# Side-chain substitutions in a nanobody against a helix-turn-helix regulator

Target, a helix-turn-helix transcriptional regulator from Eubacteriales: MIQKNKLAAYRKLYELNQEDVAKMLNMSKTSYSYKETGKQEFRLNEAKMLADYFGTTIDEIFFNNSVNIKMTKIV

Starting binder, a 118-residue nanobody: QVQLQESGGGLVQAGGSLRLSCAASGTISKFHRMGWYRQAPGKERELVAGIIINGSTNYADSVKSRFTISRDNAKNTVYLQMNSLKPEDTAVYYCAAIQPGPNPKAYWGQGTQVTVSS

Backbone model:
């Protein structure tokens, strides 16, 4: 399973339903719903399109949860 | 404080045209996305058209080819040209603008009534 993302929050801020976003990505509502909920991964181009649409970055949507970064392990 | 002011609504006969304008004012002058939404009586608010700062647009299927969204970044203004209007286009039309970032915020106008008579 993929880490949670901020897509539902961004989508609701824009008052869009899942179908609206699915159309933007040229995919079915069902496919979008699976990806938004983390049951399936987004392709890189899809993630880029979402970041551009919401005016943010892939990192912000998918990876930025105010991570505490003091723990680094050298291999 | 950000304010969005819609104008250009009114009563028009079917087949007619209207042009809506939405001007943004306040201390925040750059919006990533601006858009138009509408709400007809007894229905949920729906997306009509959106435009992002790079000029990319998206439209609801019900208005595609009849409506055109555009923006003037120098004036912080977004427009909706509505042609070939139908009675089913009757709704309150709302302007919205999104300031991006880690704490994004949406701003909404008061709405302007569009009434299309048959």
């Amino acid at each position: 399973m993929i880490q949670k993302n901020k897509l539902a929050a961004y989508r609701k801020l824009y008052e869009l339903n899942q179908e609206d976003v699915a159309k933007m990505l040229n995919m079915s509502k069902t496919s979008y719903s699976y990806k938004e909920t983390g049951k399936q991964e987004f392709r890189l181009n899809e993630a880029k399109m979402l970041a551009d649409y919401f005016g943010t970055t892939i990192d912000e949507i998918f990876f930025n949860n105010s991570v505490n970064i003091k723990m680094t392990k050298i291999v | 404080q950000v304010q969005l002011q819609e104008s250009g609504g009114g009563l028009v006969q079917a087949g007619g045209s209207l042009r809506l304008s939405c001007a943004a004012s306040g201390t925040i002058s750059k919006f990533h996305r601006m858009g138009w939404y509408r709400q007809a009586p007894g229905k949920e608010r729906e997306l009509v058209a959106g435009i992002i700062i790079n000029g990319s647009t998206n439209y609801a299927d019900s208005v595609k080819s009849r409506f055109t969204i555009s923006r003037d970044n120098a004036k912080n203004t977004v427009y909706l040209q509505m042609n070939s209007l139908k009675p089913e286009d009757t709704a309150v039309y709302y302007c919205a603008a999104i300031q991006p970032g880690p704490n994004p915020k949406a701003y909404w106008g008061q709405g302007t009534q569009v009434t299309v008579s048959s």

The target site considered here comprised Tyr10, Leu13, Tyr14, Lys23, Asp52, Tyr53, Phe54 and Glu60 in helices, together with Glu15, Leu16, Gly55 and Thr56 in loops. Residues are numbered sequentially along each chain, with no antibody numbering scheme.

All structures were computed rather than measured, so every effect on binding is a prediction. Each candidate was made from, and compared with, the best design so far, called the baseline. The first baseline was the starting nanobody, which could not be placed reliably on the target.

## Candidate 1: P102V/P104I

Two prolines in the binder's third variable loop, CDR3, became branched hydrophobic residues. Neither had known contacts. After P102V/P104I, the binder was predicted to bind more loosely. Its position remained uncertain, and removing two prolines may simply have made the loop more flexible.

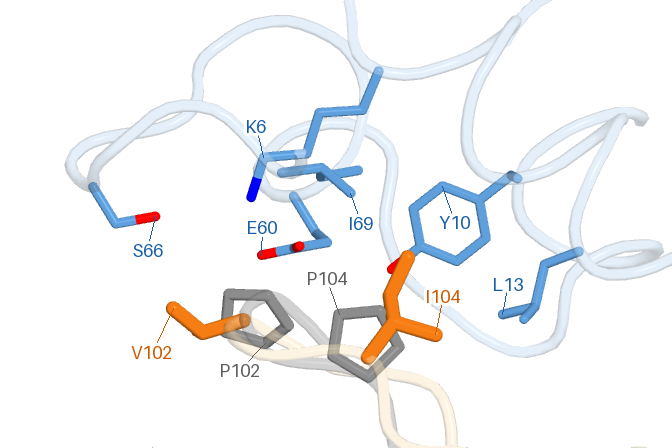
P102V/P104I near target Tyr10, Leu13 and Glu60, with the old binder overlaid on the new pose, old side chains gray, new ones orange and target residues blue. Throughout, dashed lines are the polar contacts of just the one model drawn; the text goes by what most predictions agree on, which may be fewer bonds.

## Candidate 2: N58D

Binder Asn58 in CDR2, with no established partner, became aspartate. All told, the N58D variant was expected to bind more weakly. The substitution added negative charge with little change in shape, but no reliable pose emerged to explain the loss.

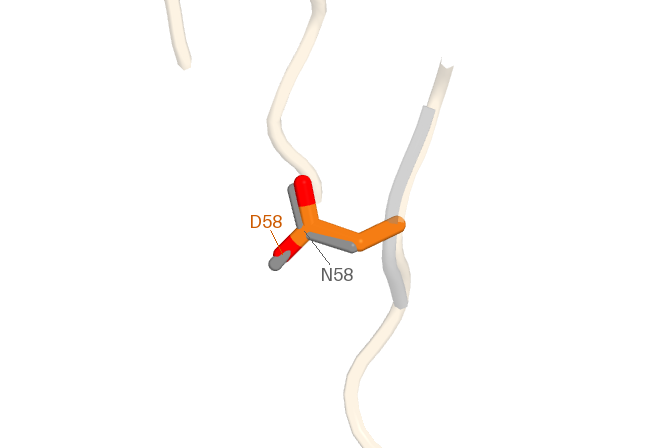
N58D, with the old binder overlaid on the new pose and no target residue close enough to draw.

## Candidate 3: H32Y

Tyrosine replaced binder His32 in CDR1, whose contacts were also unknown. H32Y compromised predicted affinity. The larger ring, with its different hydrogen-bonding geometry, did not settle the binder on the target.

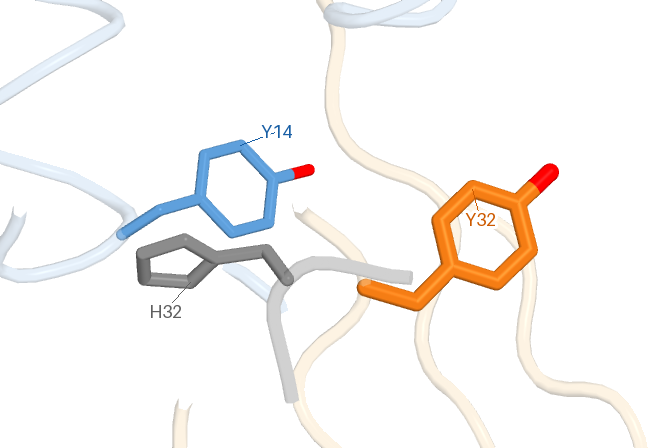
H32Y near target Tyr14, with the old binder overlaid on the new pose.

## Candidate 4: P104R

Binder Pro104, still without an assigned partner, became a long, positively charged arginine. The binder with P104R was expected to bind less avidly than the baseline. No dependable contacts appeared, leaving lost rigidity and added charge as possible causes.

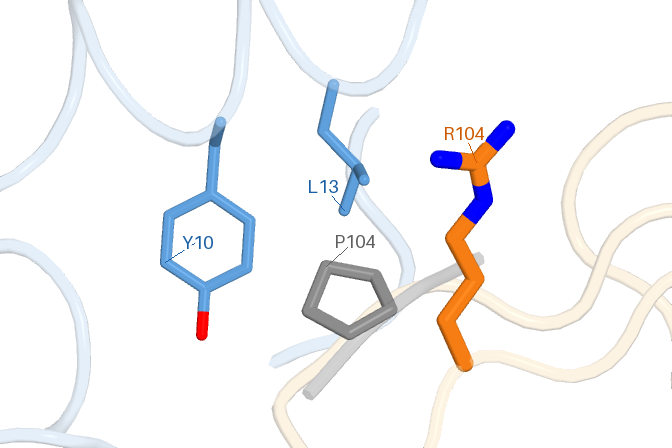
P104R with target Tyr10 and Leu13.

## Candidate 5: R33W/P104I

Tryptophan replaced binder Arg33 in CDR1, and isoleucine replaced Pro104; neither old residue had defined contacts. The modelled interaction suffered. The added hydrophobic surface produced no settled pose, and the two effects could not be separated.

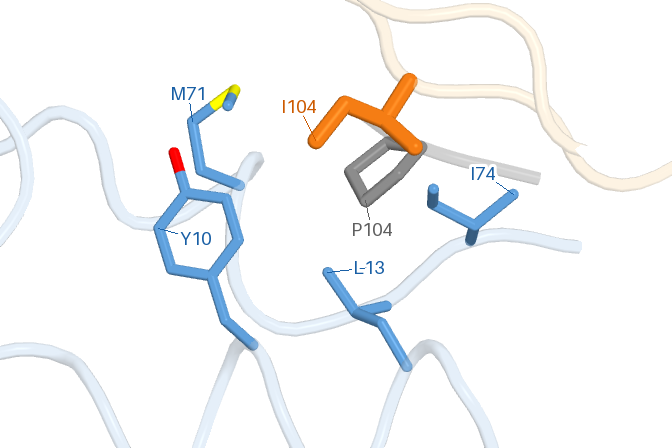
P104I with target Tyr10, Leu13, Met71 and Ile74.

## Candidate 6: R33E/P100G

This candidate reversed the charge at binder position 33 and exchanged rigid Pro100 in CDR3 for flexible glycine. Neither site had a known partner. After R33E/P100G, looser binding was predicted. The pose stayed unresolved, so no contact accounted for the decline.

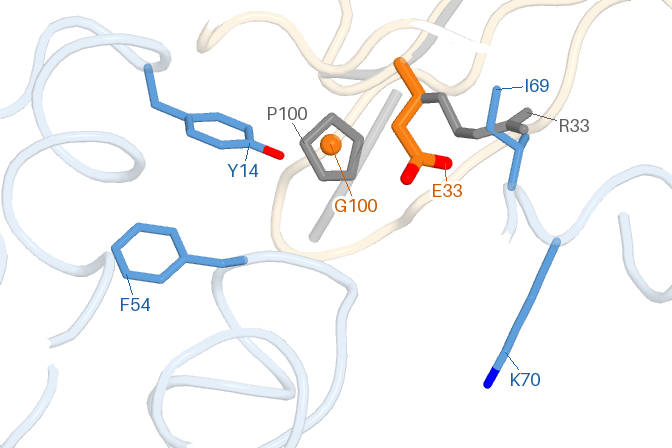
R33E/P100G near target Tyr14 and Phe54, with the old binder overlaid on the new pose.

## Candidate 7: R33E

The charge reversal at binder Arg33, whose partners were undefined, was now made alone. The R33E variant was computed to bind more weakly, again without a trustworthy pose. Glutamate was therefore unfavorable even with Pro100 intact.

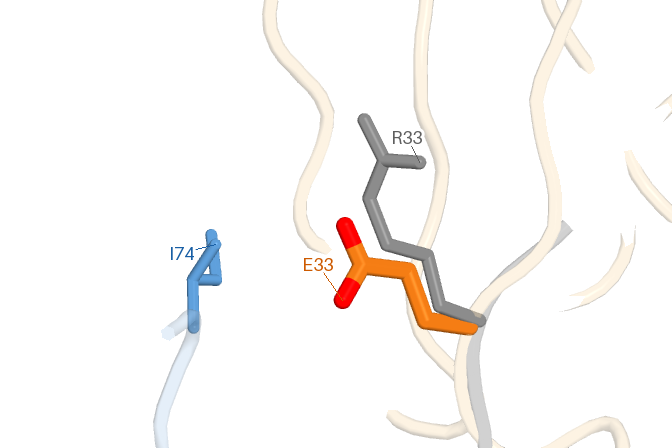
R33E near target Ile74, with the old binder overlaid on the new pose.

## Candidate 8: R33V/P100Y

Binder Arg33 became a small valine and Pro100 an aromatic tyrosine, again with no prior contacts to compare. R33V/P100Y lowered predicted affinity. The binder still had no clear placement, and either substitution could have been responsible.

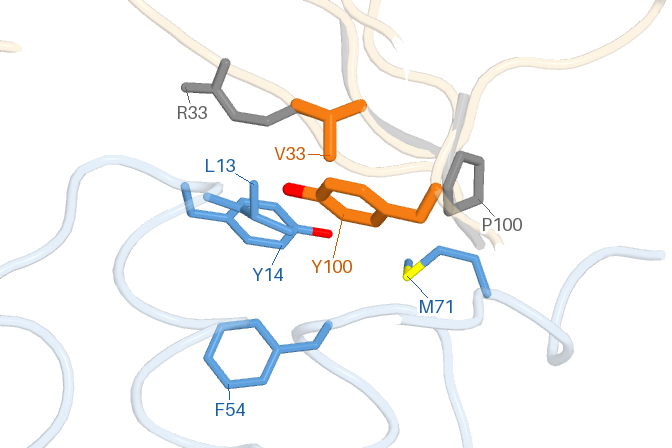
R33V/P100Y near target Leu13, Tyr14 and Phe54, with the old binder overlaid on the new pose.

## Candidate 9: N58F/K105D

Phenylalanine replaced binder Asn58, while aspartate reversed the charge of Lys105 in CDR3. Neither had an identified partner. The N58F/K105D binder was expected to bind less avidly than the baseline. No reliable interface formed to suggest why.

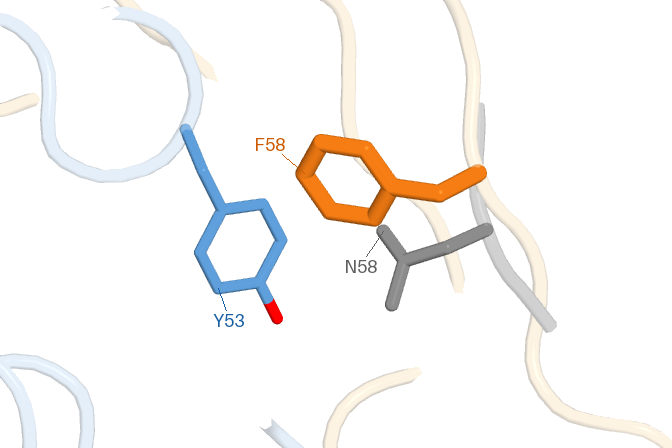
N58F with target Tyr53.

## Candidate 10: H32E

Binder His32, its contacts still undefined, became a negatively charged glutamate. The predicted interaction weakened, and the pose remained in doubt. Like tyrosine, glutamate was a poorer choice than histidine here.

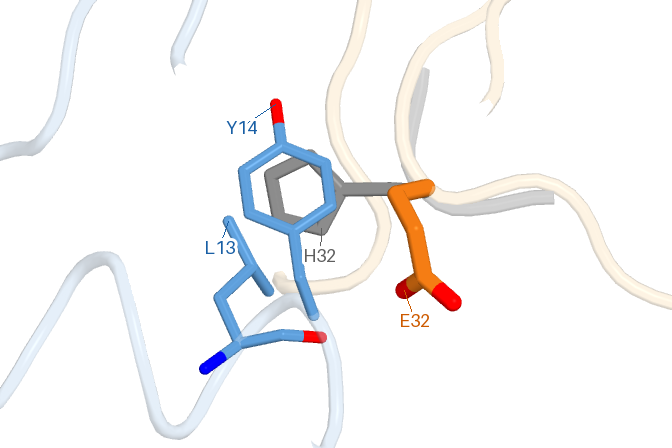
H32E near target Leu13 and Tyr14, with the old binder overlaid on the new pose.

## Candidate 11: R33F

Binder Arg33, with no known contacts, became phenylalanine. After R33F, the binder was predicted to bind far more tightly, and this candidate became the baseline.

The nanobody now adopted a well-defined pose, with Phe33 resting against target Tyr14 and Tyr53. A flat, uncharged ring probably suited these aromatic neighbors better than arginine or glutamate. Hydrophobicity was no guarantee, since the tryptophan and valine candidates had declined, although each carried a second substitution.

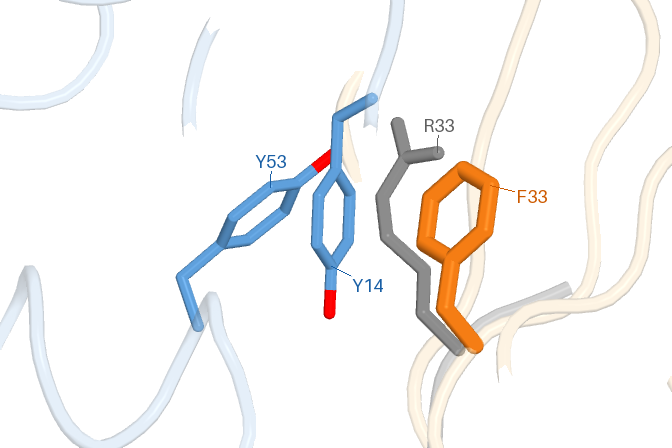
R33F with target Tyr14 and Tyr53.

## Candidate 12: I52Q

Binder Ile52 in CDR2, which lay against target Tyr53, became polar glutamine. All told, the I52Q variant was predicted to bind about as well, and the baseline was kept. Gln52 only grazed target Asp52 and Tyr53, suggesting that close hydrophobic packing at this position was dispensable.

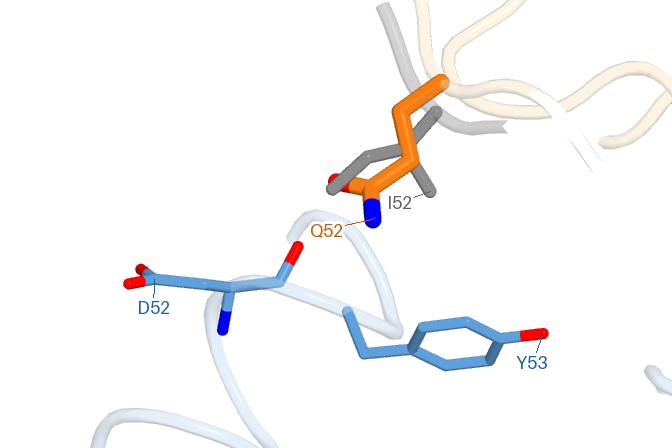
I52Q with target Asp52 and Tyr53.

## Candidate 13: I52R/N58V

Both substituted CDR2 residues had packed against target Tyr53, and binder Asn58 had also hydrogen-bonded to it. I52R/N58V severely compromised predicted affinity, and the defined pose was lost. Arginine may have been too long for the space, while valine could not make a side-chain hydrogen bond. Their separate costs were unknown.

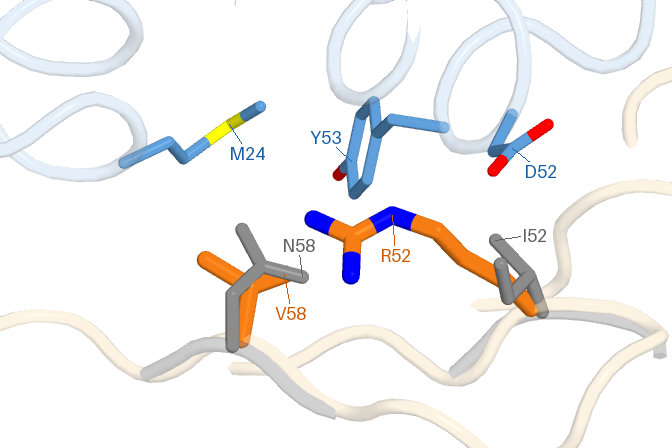
I52R/N58V overlaid on the earlier design's pose, with target Met24, Asp52 and Tyr53.

## Candidate 14: N58G/I98L

Glycine removed the binder Asn58 side chain that had engaged target Tyr53. Leucine replaced Ile98 in CDR3, which had packed against target Leu13 and Tyr14. The N58G/I98L binder was expected to bind far less avidly than the baseline, and could no longer be placed reliably. Leucine matches isoleucine in size but branches farther from the backbone, so altered packing may have compounded the loss of asparagine.

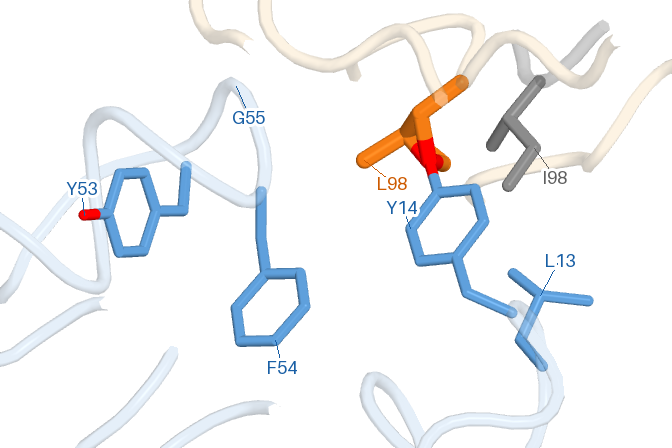
I98L with target Leu13, Tyr14, Tyr53, Phe54 and Gly55.

## Candidate 15: I52V/I98T

Binder Ile52, against target Tyr53, was shortened to valine, and Ile98, against target Leu13 and Tyr14, became threonine. The modelled interaction suffered greatly, and no dependable pose remained. Threonine kept the branching of isoleucine but brought a hydroxyl to a hydrophobic contact. Because position 52 had tolerated glutamine, I98T was the likelier cause, though it was not tested alone.

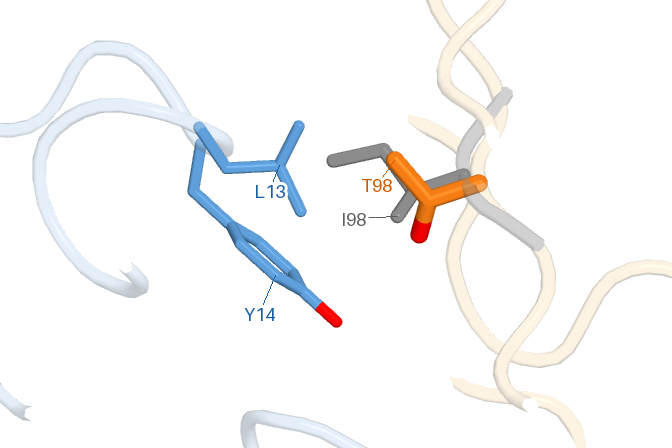
I98T overlaid on the earlier design's pose, with target Leu13 and Tyr14.

## Candidate 16: I52L/Q99E

Leucine replaced binder Ile52 beside target Tyr53, and glutamate replaced Gln99, a CDR3 residue with no persistent target contact. After I52L/Q99E, tighter binding was predicted. This candidate became the baseline, carrying R33F forward as well.

Leu52 still met target Tyr53, and Glu99 made no lasting contact either. The differences lay elsewhere: binder His32 gained packing against target Phe54, and the backbone of binder Gly101 hydrogen-bonded to target Tyr10. Meanwhile, binder Phe33 and Asn58 lost their contacts with target Tyr53, so the Asn58 hydrogen bond was evidently not essential. The gain plausibly came from a subtle resettling of the loops, which could not be assigned to either substitution.

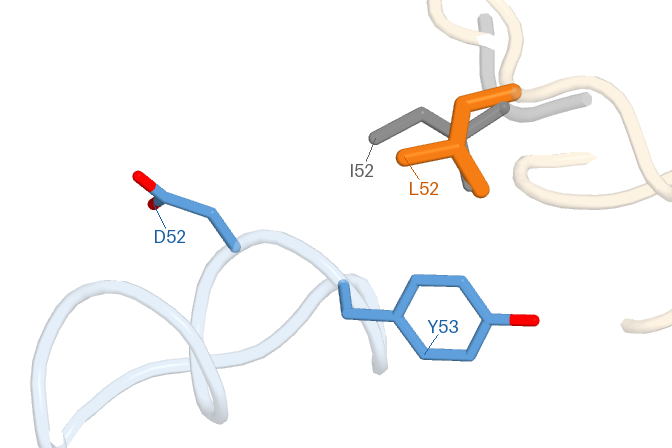
I52L with target Asp52 and Tyr53.

## Candidate 17: H32E/P100T

Glutamate replaced binder His32, which had hydrogen-bonded to the backbone of target Asp52, Tyr53 and Gly55 and packed against Tyr53, Phe54 and Gly55. Threonine replaced binder Pro100, which had only brushed target Gly55. All told, the H32E/P100T variant was predicted to bind far more weakly, and its pose became uncertain.

Histidine can donate hydrogen bonds to backbone carbonyls and offers a ring for packing, whereas charged glutamate does neither. This probably mattered, consistent with the earlier decline for H32E alone, although losing the proline may have contributed.

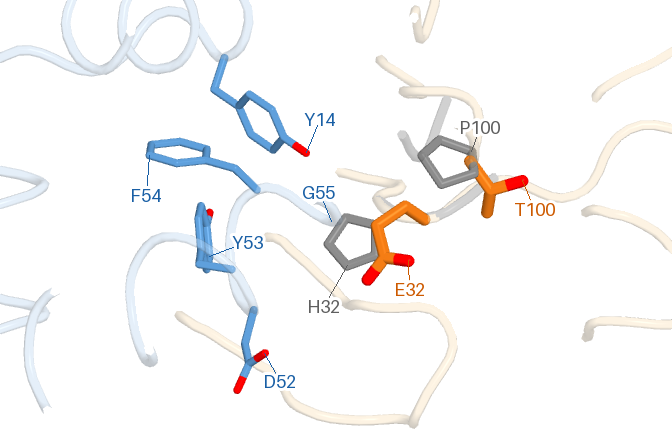
H32E/P100T overlaid on the earlier design's pose, with target Tyr14, Asp52, Tyr53, Phe54 and Gly55.

## Candidate 18: F33L/I98L

Leucines replaced binder Phe33, which lay against target Tyr14, and Ile98, which lay against target Leu13 and Tyr14. F33L/I98L sharply reduced predicted affinity.

The pose shifted. Leu33 reached target Tyr14 and Tyr53, but Leu98 kept only Tyr14. Binder Pro100 gained packing on target Gly55, while the binder lost the packing of His32 on target Tyr53, that of Pro102 on target Glu60, and the backbone hydrogen bond from Gly101 to target Gly55. Both replacements were hydrophobic, so side-chain shape probably mattered around target Tyr14, though neither could be blamed alone.

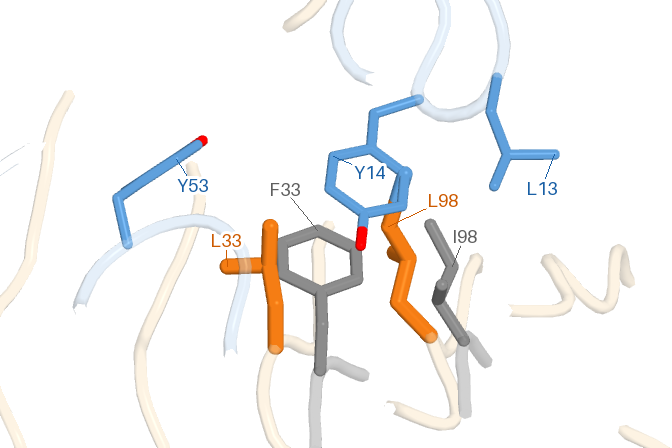
F33L/I98L with target Leu13, Tyr14 and Tyr53.

## Candidate 19: G101T/N103T

Threonines replaced two CDR3 residues. The backbone of binder Gly101 had hydrogen-bonded to target Tyr10 and the Gly55 backbone, while Asn103 had barely reached target Tyr10 and Glu60. The G101T/N103T binder was expected to bind about as avidly as the baseline, which was retained.

Thr101 merely skimmed target Gly55 and Thr56, and Thr103 had no stable contact. As the pose shifted, binder His32, Pro102 and Pro104 lost packing on target Phe54, Glu60 and Tyr10, respectively. Binder Phe33, Asp61 and Pro100 gained packing on target Tyr53, Lys23 and Phe54, respectively, which may have offset the losses.

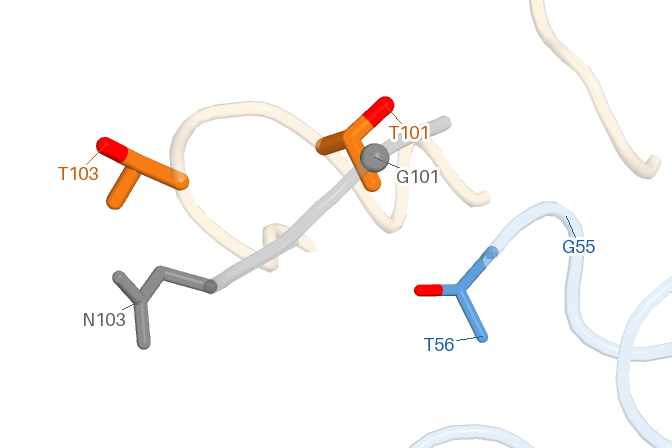
G101T/N103T with target Gly55 and Thr56.

## The resulting design and what the target favored

The best design was candidate 16, which combined R33F, I52L and Q99E. It had a confidently modelled interface and was predicted to bind far better than the starting nanobody.

Final binder: QVQLQESGGGLVQAGGSLRLSCAASGTISKFHFMGWYRQAPGKERELVAGILINGSTNYADSVKSRFTISRDNAKNTVYLQMNSLKPEDTAVYYCAAIEPGPNPKAYWGQGTQVTVSS

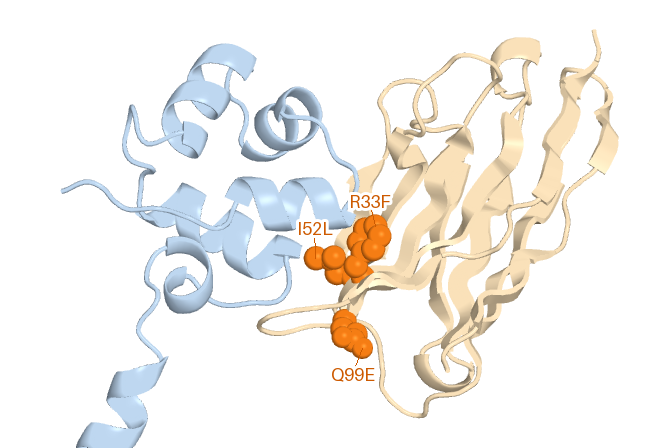
The final complex, with the target pale blue, the binder pale orange and the side chains changed by R33F/I52L/Q99E as orange spheres.

The predictions favored closely fitted nonpolar side chains around target Leu13 and Tyr14. Phenylalanine at binder position 33 gave the one large gain traceable to a single substitution. Isoleucine was preferred at 98, since every candidate that replaced it declined steeply, though always with a second change. Binder Pro104 and Ala106 also covered target Leu13, with Pro104 reaching Tyr10 and Pro102 meeting Glu60.

Along target Asp52 to Gly55, the models favored histidine at binder position 32, a compact ring that could both pack and hydrogen-bond to the backbone. Binder position 52 accepted leucine, isoleucine or glutamine beside target Tyr53, and positions 101 and 103 tolerated threonine together.

The binder's framework, never varied, completed the modelled interface. Its Tyr37 packed on target Tyr14 and hydrogen-bonded to that residue's backbone, while Leu47 and Trp108 lay against target Leu16 and Glu15, respectively. Binder Arg45 and Asp61 formed salt bridges with target Glu15 and Lys23, respectively.

The predictions argued against charged residues at binder position 33, glutamate or tyrosine at 32, and arginine at 104. More tentatively, they discouraged replacing Asn58, Ile98 or the CDR3 prolines, and treating one hydrophobic side chain as interchangeable with another around target Tyr14.